# Substitutions in a minibinder against a Micromonospora DUF4232 protein

The target is a DUF4232 domain-containing protein from Micromonospora.

Target sequence: MVTPVRATLAGALALLLLAGATGCRRSRPAPAPGGDPATLGLTVTASQPSYRPGERVELRIRLTNPHAAGCRLSRVAAGGLSVSSLTRDGAAVPPTIGTAHFYRDFGGYLAENLVTVPPKGSVEFTLPADPQGPAGSALTTAAPDGRGGATLTWWPVDRPGAYRVTLRYLRPPASDLPADPCTTATGAGEVRFEVRG

Starting binder sequence: MEDYDVDPSDKEAMLAFAKEIIKDEKGIKSISVKFSEDYNSYVVTVAYEDGAVTRFMQTPSGFIMERYPPPYKEQ

Modelled complex:
Amino acid sequence: MVTPVRATLAGALALLLLAGATGCRRSRPAPAPGGDPATLGLTVTASQPSYRPGERVELRIRLTNPHAAGCRLSRVAAGGLSVSSLTRDGAAVPPTIGTAHFYRDFGGYLAENLVTVPPKGSVEFTLPADPQGPAGSALTTAAPDGRGGATLTWWPVDRPGAYRVTLRYLRPPASDLPADPCTTATGAGEVRFEVRG
Amino acid sequence: MEDYDVDPSDKEAMLAFAKEIIKDEKGIKSISVKFSEDYNSYVVTVAYEDGAVTRFMQTPSGFIMERYPPPYKEQ
């Protein structure tokens, strides 16, 4: 029996809720009145405003620590970054959902790529389209699945049209690191680009 | 088992590892291997009769097996 990943079309990636947040999660001298911890800055740009057929779409991501204390944020797209929606010419483009099993410690890799970002500082990385995705060129993200593997999400960007991509960031869990202001904070951003026919 | 170290530049090692993992699976249509400059690794691709795909490669996140359902097609 072939046991390939079931085709699952999710309307949007859910932000991961980290159950292990400590009661000492404080990123600021005092919490805002009635407020929760501050959201992260997330800025997304495309490397070009327009791409020709066959050019590789590439997103540039900047995560900004808005807190008064240093905190750890990802220096790579894997684990923490997700696409929450993709439209082409205003119409939803559904993802393909796959799975990954790692023969090495994926959680350790994610933790190794959390870097300390000073107050108001930033870290930048890229998300290039994978040219060999299941439906052609695709933006691919990997979210930890809580079992040592990942849920893969492939968002096709190979067809001509005007694209709008919304992204979210939630720091991957790192049980061996102390909590800091970014442990449960989230970021959201949006980018537009065109693939010309 | 989870500490298997496969040389991504060794075509035969990559293929042998993939074949061992899928040895009891049914519905395999083809197995191919091709070097990917993006991953700096041979990628073993297993295509199934129903259109599903399994891939094996080394990535910056480690050595992985990816599984995809039969392909989605847009209207």

Nothing here was measured; all structures and effects on binding are computed predictions.

## The binder's loops, helix 1 and strands

K26Y/D38V is predicted to have a roughly neutral influence on binding relative to the starting design, which serves as the first template. Binder loop position 26 makes no lasting target contact as either residue. Binder Asp38 forms a salt bridge with target Arg56, whereas Val38 rests against target Asp130 in a shifted pose. One hydrogen bond is lost elsewhere and another gained, so the changes may offset each other. The template is kept.

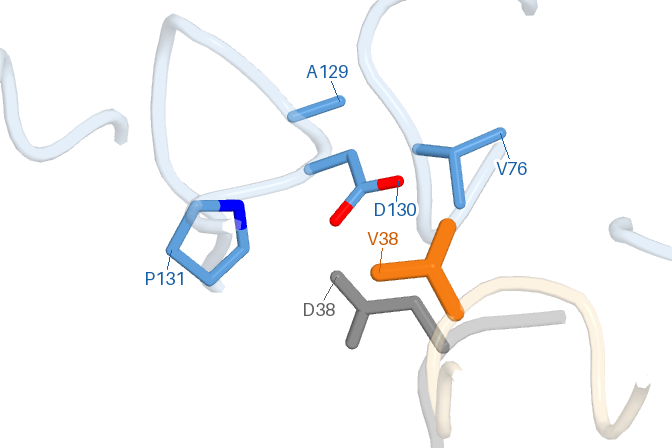
D38V near target Ala129, Asp130 and Pro131, with the old binder overlaid on the new pose, the old side chain gray, the new one orange and target residues blue. Here and below, any dashes link polar atoms that lie close in one sampled model; the text counts only contacts that most of the models share.

I21F/E66L is expected to leave the design a weaker binder. In the template, Ile21 of helix 1 grazes target Tyr103, and Glu66 of strand 4 lies against target Leu152. The mutant cannot be placed reliably on the target, so its contacts offer no explanation, and it is set aside.

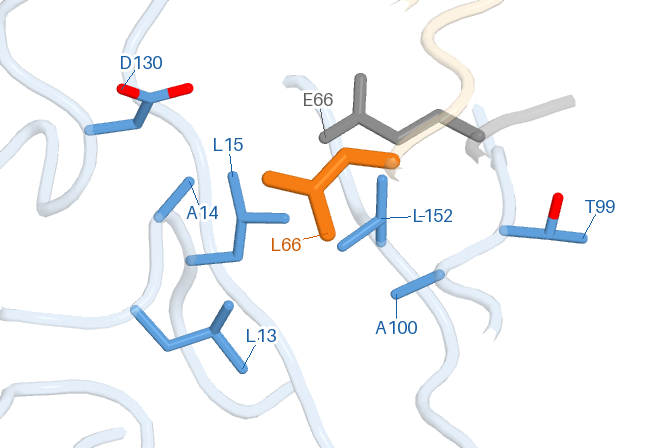
E66L with target residues including Thr99, Ala100, Asp130 and Leu152.

A52S/Y68H greatly strengthens predicted binding. On binder strand 4, Tyr68 contacts target Pro134, Leu152 and Trp154 and hydrogen-bonds to the tryptophan. The smaller His68 keeps only the packing against Pro134 and Trp154. The pose shifts, bringing binder Tyr4 to target Arg104 and binder Ser36 to target Gln132, while binder Tyr72 leaves target Pro94. A compact ring may let the binder settle better, although a contribution from position 52, which has no stable target contact before or after, cannot be excluded. This mutant becomes the template.

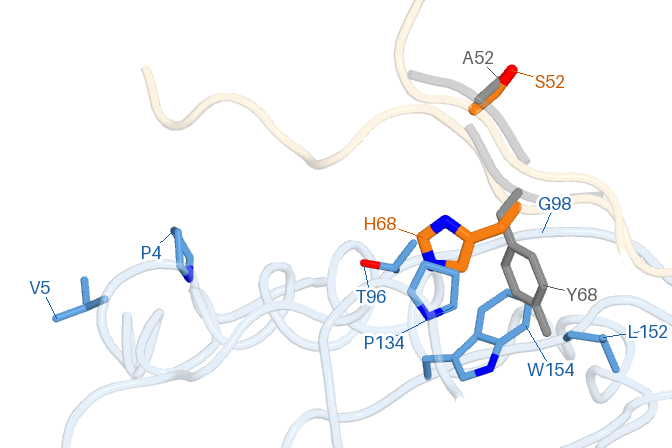
Y68H and A52S with target residues including Pro134, Leu152 and Trp154.

I22V/D50S favors binding in the model. Neither binder position, in helix 1 and a loop respectively, engages the target persistently before or after, so the effect is probably indirect. Binder Pro71 now meets target Pro134 and binder Glu74 gains a salt bridge to target Arg88, while some contacts with target Gln132 and Ile97 lapse. Both substitutions are carried into the template.

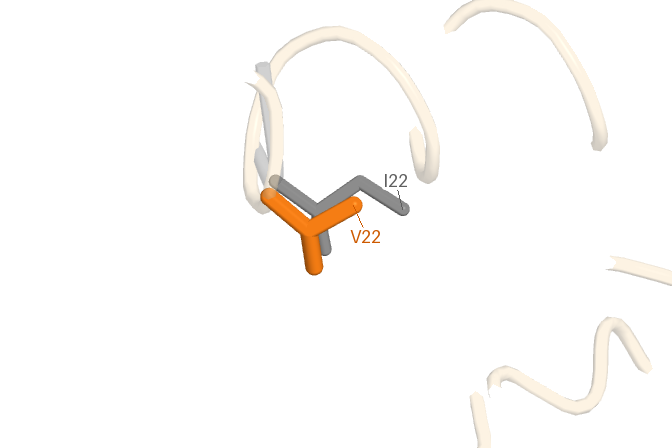
I22V, with no target residue near enough to be drawn.

## The binder's strand 4 and its neighbors

M1R/F63I is predicted to leave the design a much weaker binder. Binder Met1 brushes target Tyr103, a contact that Arg1 lacks. Like Phe63, binder Ile63 touches Tyr103 and pairs with its backbone, but the pose moves and binder Ser61 loses target Phe106. A branched side chain may fit the tyrosine less well than a flat ring, though its effect is not isolated. Neither substitution is kept.

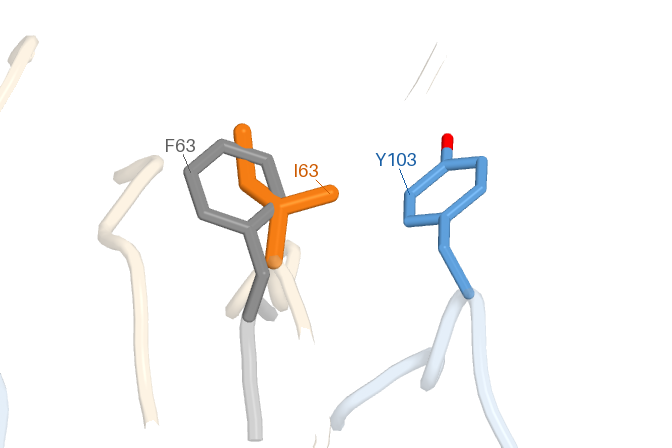
F63I beside target Tyr103, with the old binder overlaid on the new pose.

R67I/P69D weakens computed binding. In the template, Arg67 pairs with the backbone of target Thr99, and Pro69, in the following loop, rests on target Thr96. Binder Ile67 instead meets target Leu152 and Trp154, and Asp69 moves to target Pro134 and Trp154. Binder Phe63 also loses its backbone bond to target Tyr103, suggesting that the strand slips out of alignment. The template stands.

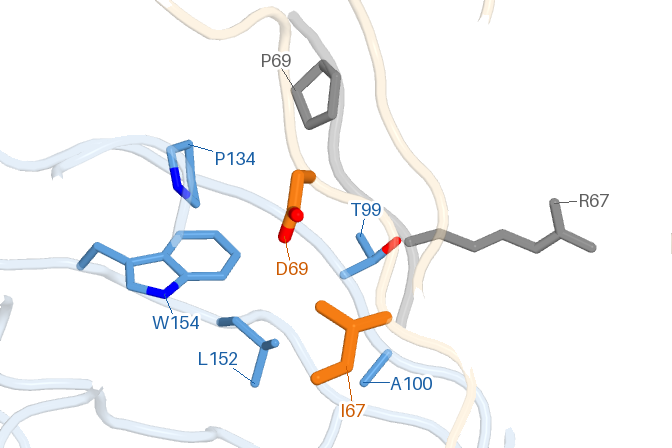
R67I and P69D with target Thr99, Pro134, Leu152 and Trp154, the old binder overlaid on the new pose.

R55Y/R67S is predicted to strongly disfavor binding. From binder strand 3, Arg55 forms a salt bridge with target Asp130 and a hydrogen bond to the backbone of target Gln132. Tyr55 trades both for contact with target Pro134. Binder Ser67 retains the backbone bond to target Thr99, making the lost charge pairing at 55 a plausible cause, although binder Glu74 also loses target Arg88. The mutant is discarded.

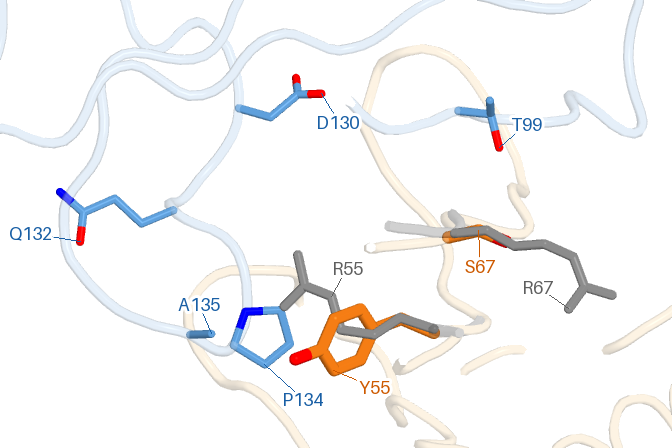
R55Y and R67S with target Thr99, Asp130, Gln132 and Pro134.

## The target's Tyr103 region and arginine pair

F17M/E74D leaves the design a far weaker binder in the model. Binder Phe17, in helix 1, lies against target Tyr103, and binder Glu74, near the C-terminus, forms salt bridges with target Arg88 and Arg159. Neither replacement holds a contact in the shifted pose. Aspartate keeps the charge but may be too short to reach the arginines; the missing ring could matter as much. The template is retained.

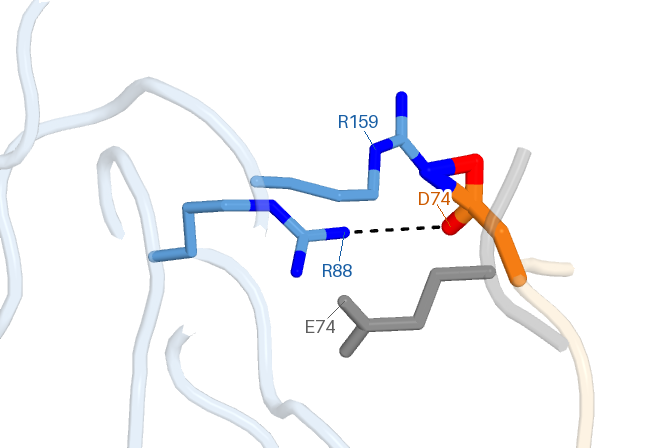
E74D with target Arg88 and Arg159, the old binder overlaid on the new pose.

F63D/I64V sharply weakens predicted binding. Both binder positions keep their partners, target Tyr103 for 63 and target Phe102 for 64, and the backbone bond survives, so the contacts alone do not explain the drop. A carboxylate beside an aromatic ring may be costly to desolvate, and valine offers less nonpolar surface than isoleucine. Both substitutions are dropped.

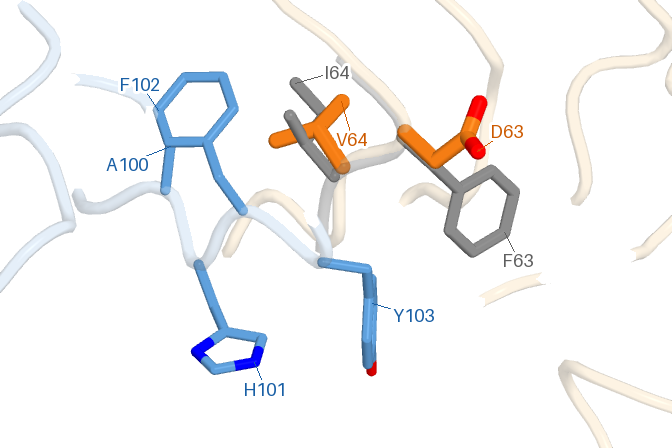
F63D and I64V with target His101, Phe102 and Tyr103.

F17L/E74Q is expected to strongly disfavor binding. The pose shifts, binder Leu17 fails to hold target Tyr103, and neutral Gln74 gives up the salt bridges to target Arg88 and Arg159. This echoes F17M/E74D, but because the same positions change together, their contributions remain unresolved. The template is unchanged.

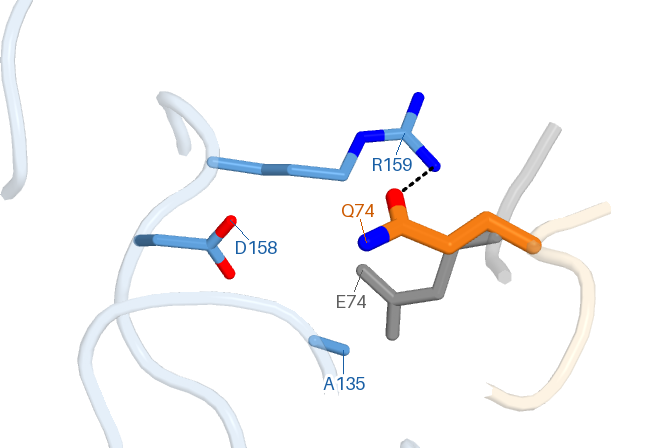
E74Q with target Ala135, Asp158 and Arg159, the old binder overlaid on the new pose.

P69I/E74F is modelled to leave the design a much weaker binder. Binder Ile69, which has the amide hydrogen that proline lacks, exchanges contact with target Thr96 for a backbone bond to target Ile97 and packing against Ile97 and Gly98. Binder Phe74, however, loses both target arginines, and binder Pro71 leaves target Pro134. These losses appear to outweigh the longer strand pairing, and the mutant is not kept.

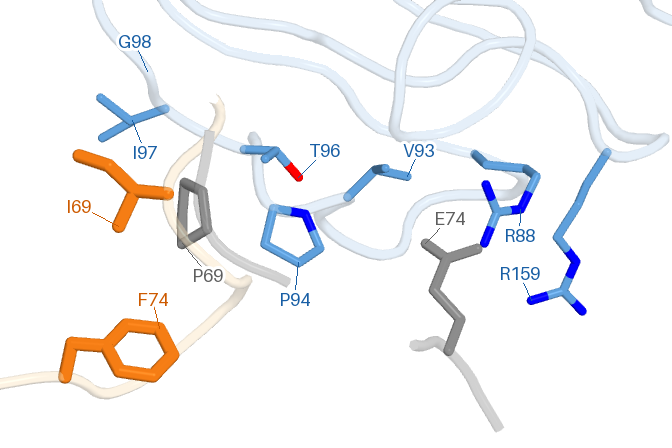
P69I and E74F with target Arg88, Thr96, Ile97, Gly98 and Arg159.

## The target's aromatic side chains and pairing strand

V43I/H68F weakens predicted binding. Position 43, on binder strand 2, has no sustained target contact either way, and binder Phe68 meets target Pro134 and Trp154 just as His68 does, so the contacts give no reason for the decline. Together with A52S/Y68H, the result suggests that a small polar ring suits this site, though neither mutant isolates it. The template keeps Val43 and His68.

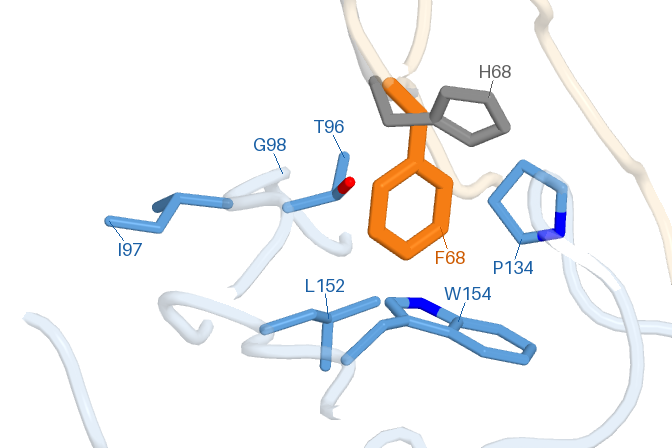
H68F with target Pro134, Leu152 and Trp154, the old binder overlaid on the new pose.

P60L/F63H strongly disfavors computed binding. Binder loop position 60 merely swaps a glancing contact with target Tyr109 for one with target Arg104. Binder His63 lies against target Ala100 and Phe102, losing both the packing and the backbone bond that Phe63 makes with target Tyr103. Isoleucine, aspartate and histidine at 63 all accompany large losses, which points to a preference for a large nonpolar ring. The template stands.

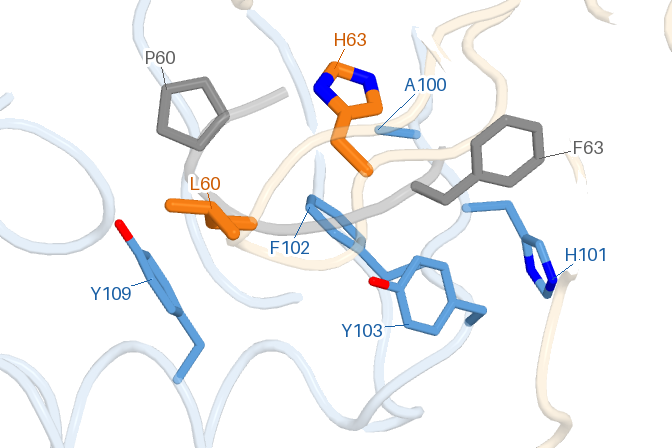
F63H and P60L with target Ala100, Phe102, Tyr103 and Tyr109.

M1R/Y4N is predicted to leave the design a weaker binder. In the binder's N-terminal loop, Arg1 again loses the light touch on target Tyr103, while Asn4 still contacts that residue, as Tyr4 does. The small amide probably covers the ring less well, but Arg1, present in both this mutant and M1R/F63I, may share the blame. Neither is adopted.

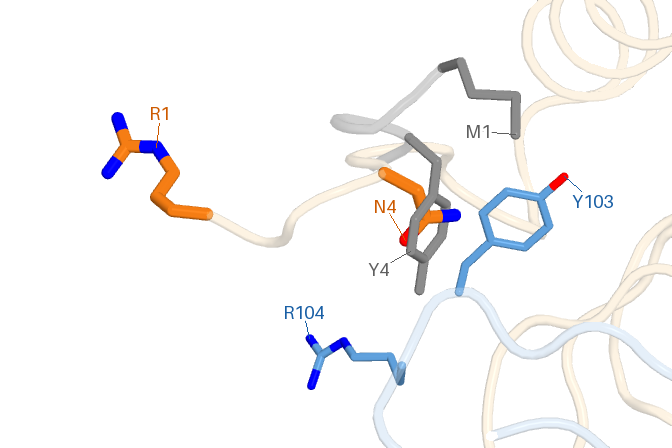
Y4N and M1R with target Tyr103 and Arg104.

Y4R/I64S greatly weakens modelled binding. Binder Arg4 loses target Tyr103, while Ser64 still touches target Phe102 with a smaller, polar side chain. The adjacent binder Met65 also stops leaning on target His101. Reduced nonpolar cover over this aromatic stretch is a likely cause, consistent with the mutants carrying Asn4 and Val64. The template is kept.

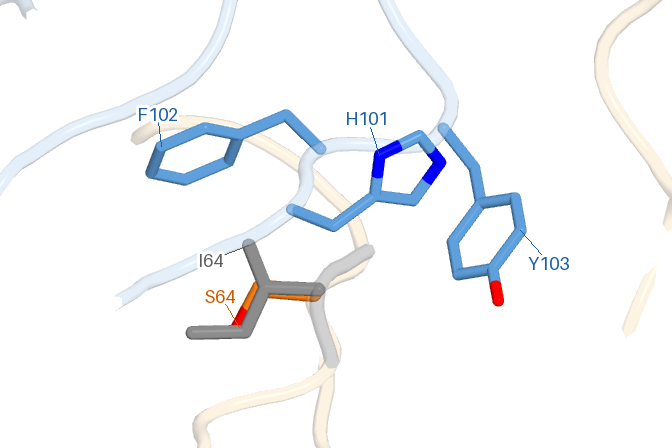
I64S with target His101, Phe102 and Tyr103.

E66R/R67I is predicted to disfavor binding. Binder position 66 leaves target Leu152 to touch target Tyr103 and pair with the backbone of target His101, the partner of Met65 in the template. Binder Ile67 gives up the bond to target Thr99 for contact with target Ala100 and Leu152. The strand seems to change register, and new N-terminal contacts apparently cannot repay the loss of binder Arg55's salt bridge and Phe63's backbone bond. The mutant is set aside.

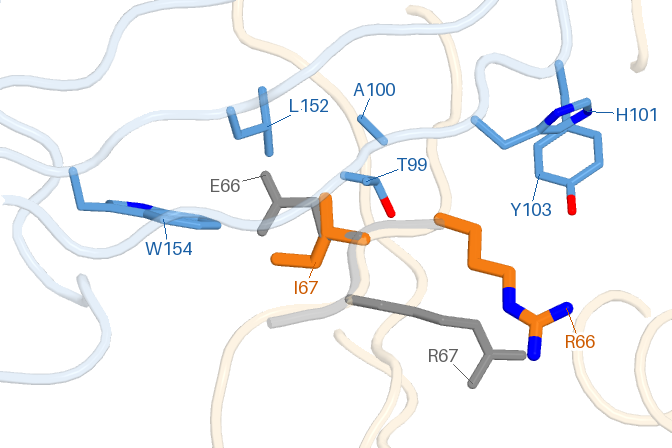
E66R and R67I with target Thr99, Ala100, His101, Tyr103 and Leu152.

M65F/R67L is expected to leave the design a far weaker binder. Binder Met65 and Arg67 pair with the backbones of target His101 and Thr99. In the shifted pose both bonds are gone, with Phe65 against target Phe102 and Leu67 against target Leu152, and binder Glu74 loses target Arg88. Hydrophobic contact appears to be a poor substitute for strand pairing here, and the template is retained.

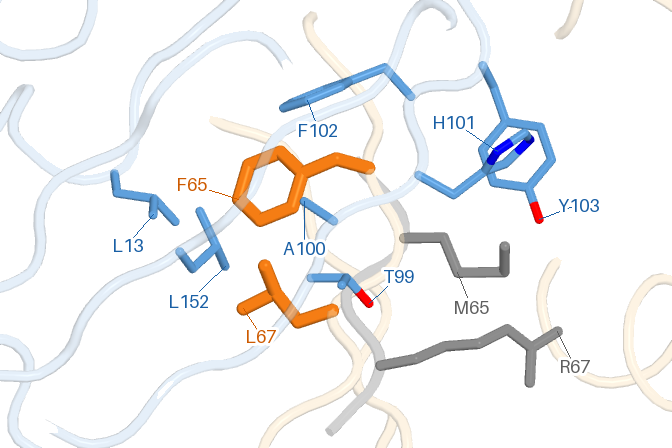
M65F and R67L with target Thr99, His101, Phe102 and Leu152, the old binder overlaid on the new pose.

## The interface as a whole

The best design carries I22V/D50S/A52S/Y68H. It is predicted to bind far better than the starting design, and its interface is modelled with confidence.

Final binder sequence: MEDYDVDPSDKEAMLAFAKEIVKDEKGIKSISVKFSEDYNSYVVTVAYESGSVTRFMQTPSGFIMERHPPPYKEQ

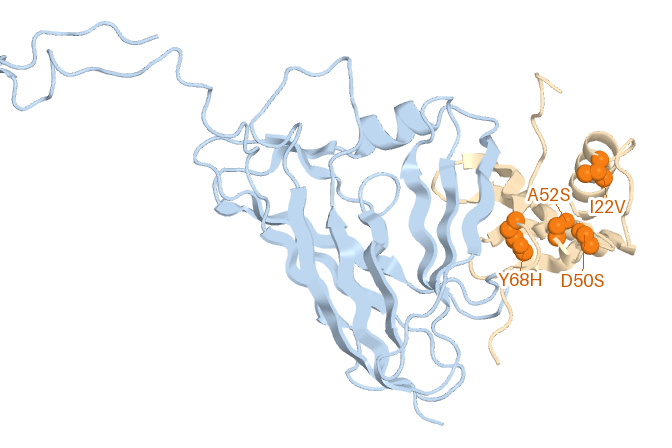
The whole final complex, with the target pale blue, the binder pale orange and side chains that differ from the start as orange spheres.

The predictions favor a binder whose strand 4 pairs with the target backbone, joining binder positions 63, 65 and 67 to target Tyr103, His101 and Thr99. Side-chain preferences are inferred, since every mutant carries two substitutions. Target Tyr103 appears best served by aromatic rings at binder positions 4, 17 and 63, target Phe102 by a nonpolar isoleucine at 64, and target Pro134 and Trp154 by a compact histidine at 68. Complementary charges flank the strand: binder Arg55 faces target Asp130, and binder Glu74 reaches target Arg88 and Arg159. The salt bridge from binder Asp38 seems more dispensable.

The predictions argue against removing those rings, shrinking residue 64, neutralizing Arg55, or shortening or neutralizing Glu74. They also disfavor isoleucine or leucine at binder position 67, each of which accompanies a move toward target Leu152 and the loss of backbone pairing with target Thr99.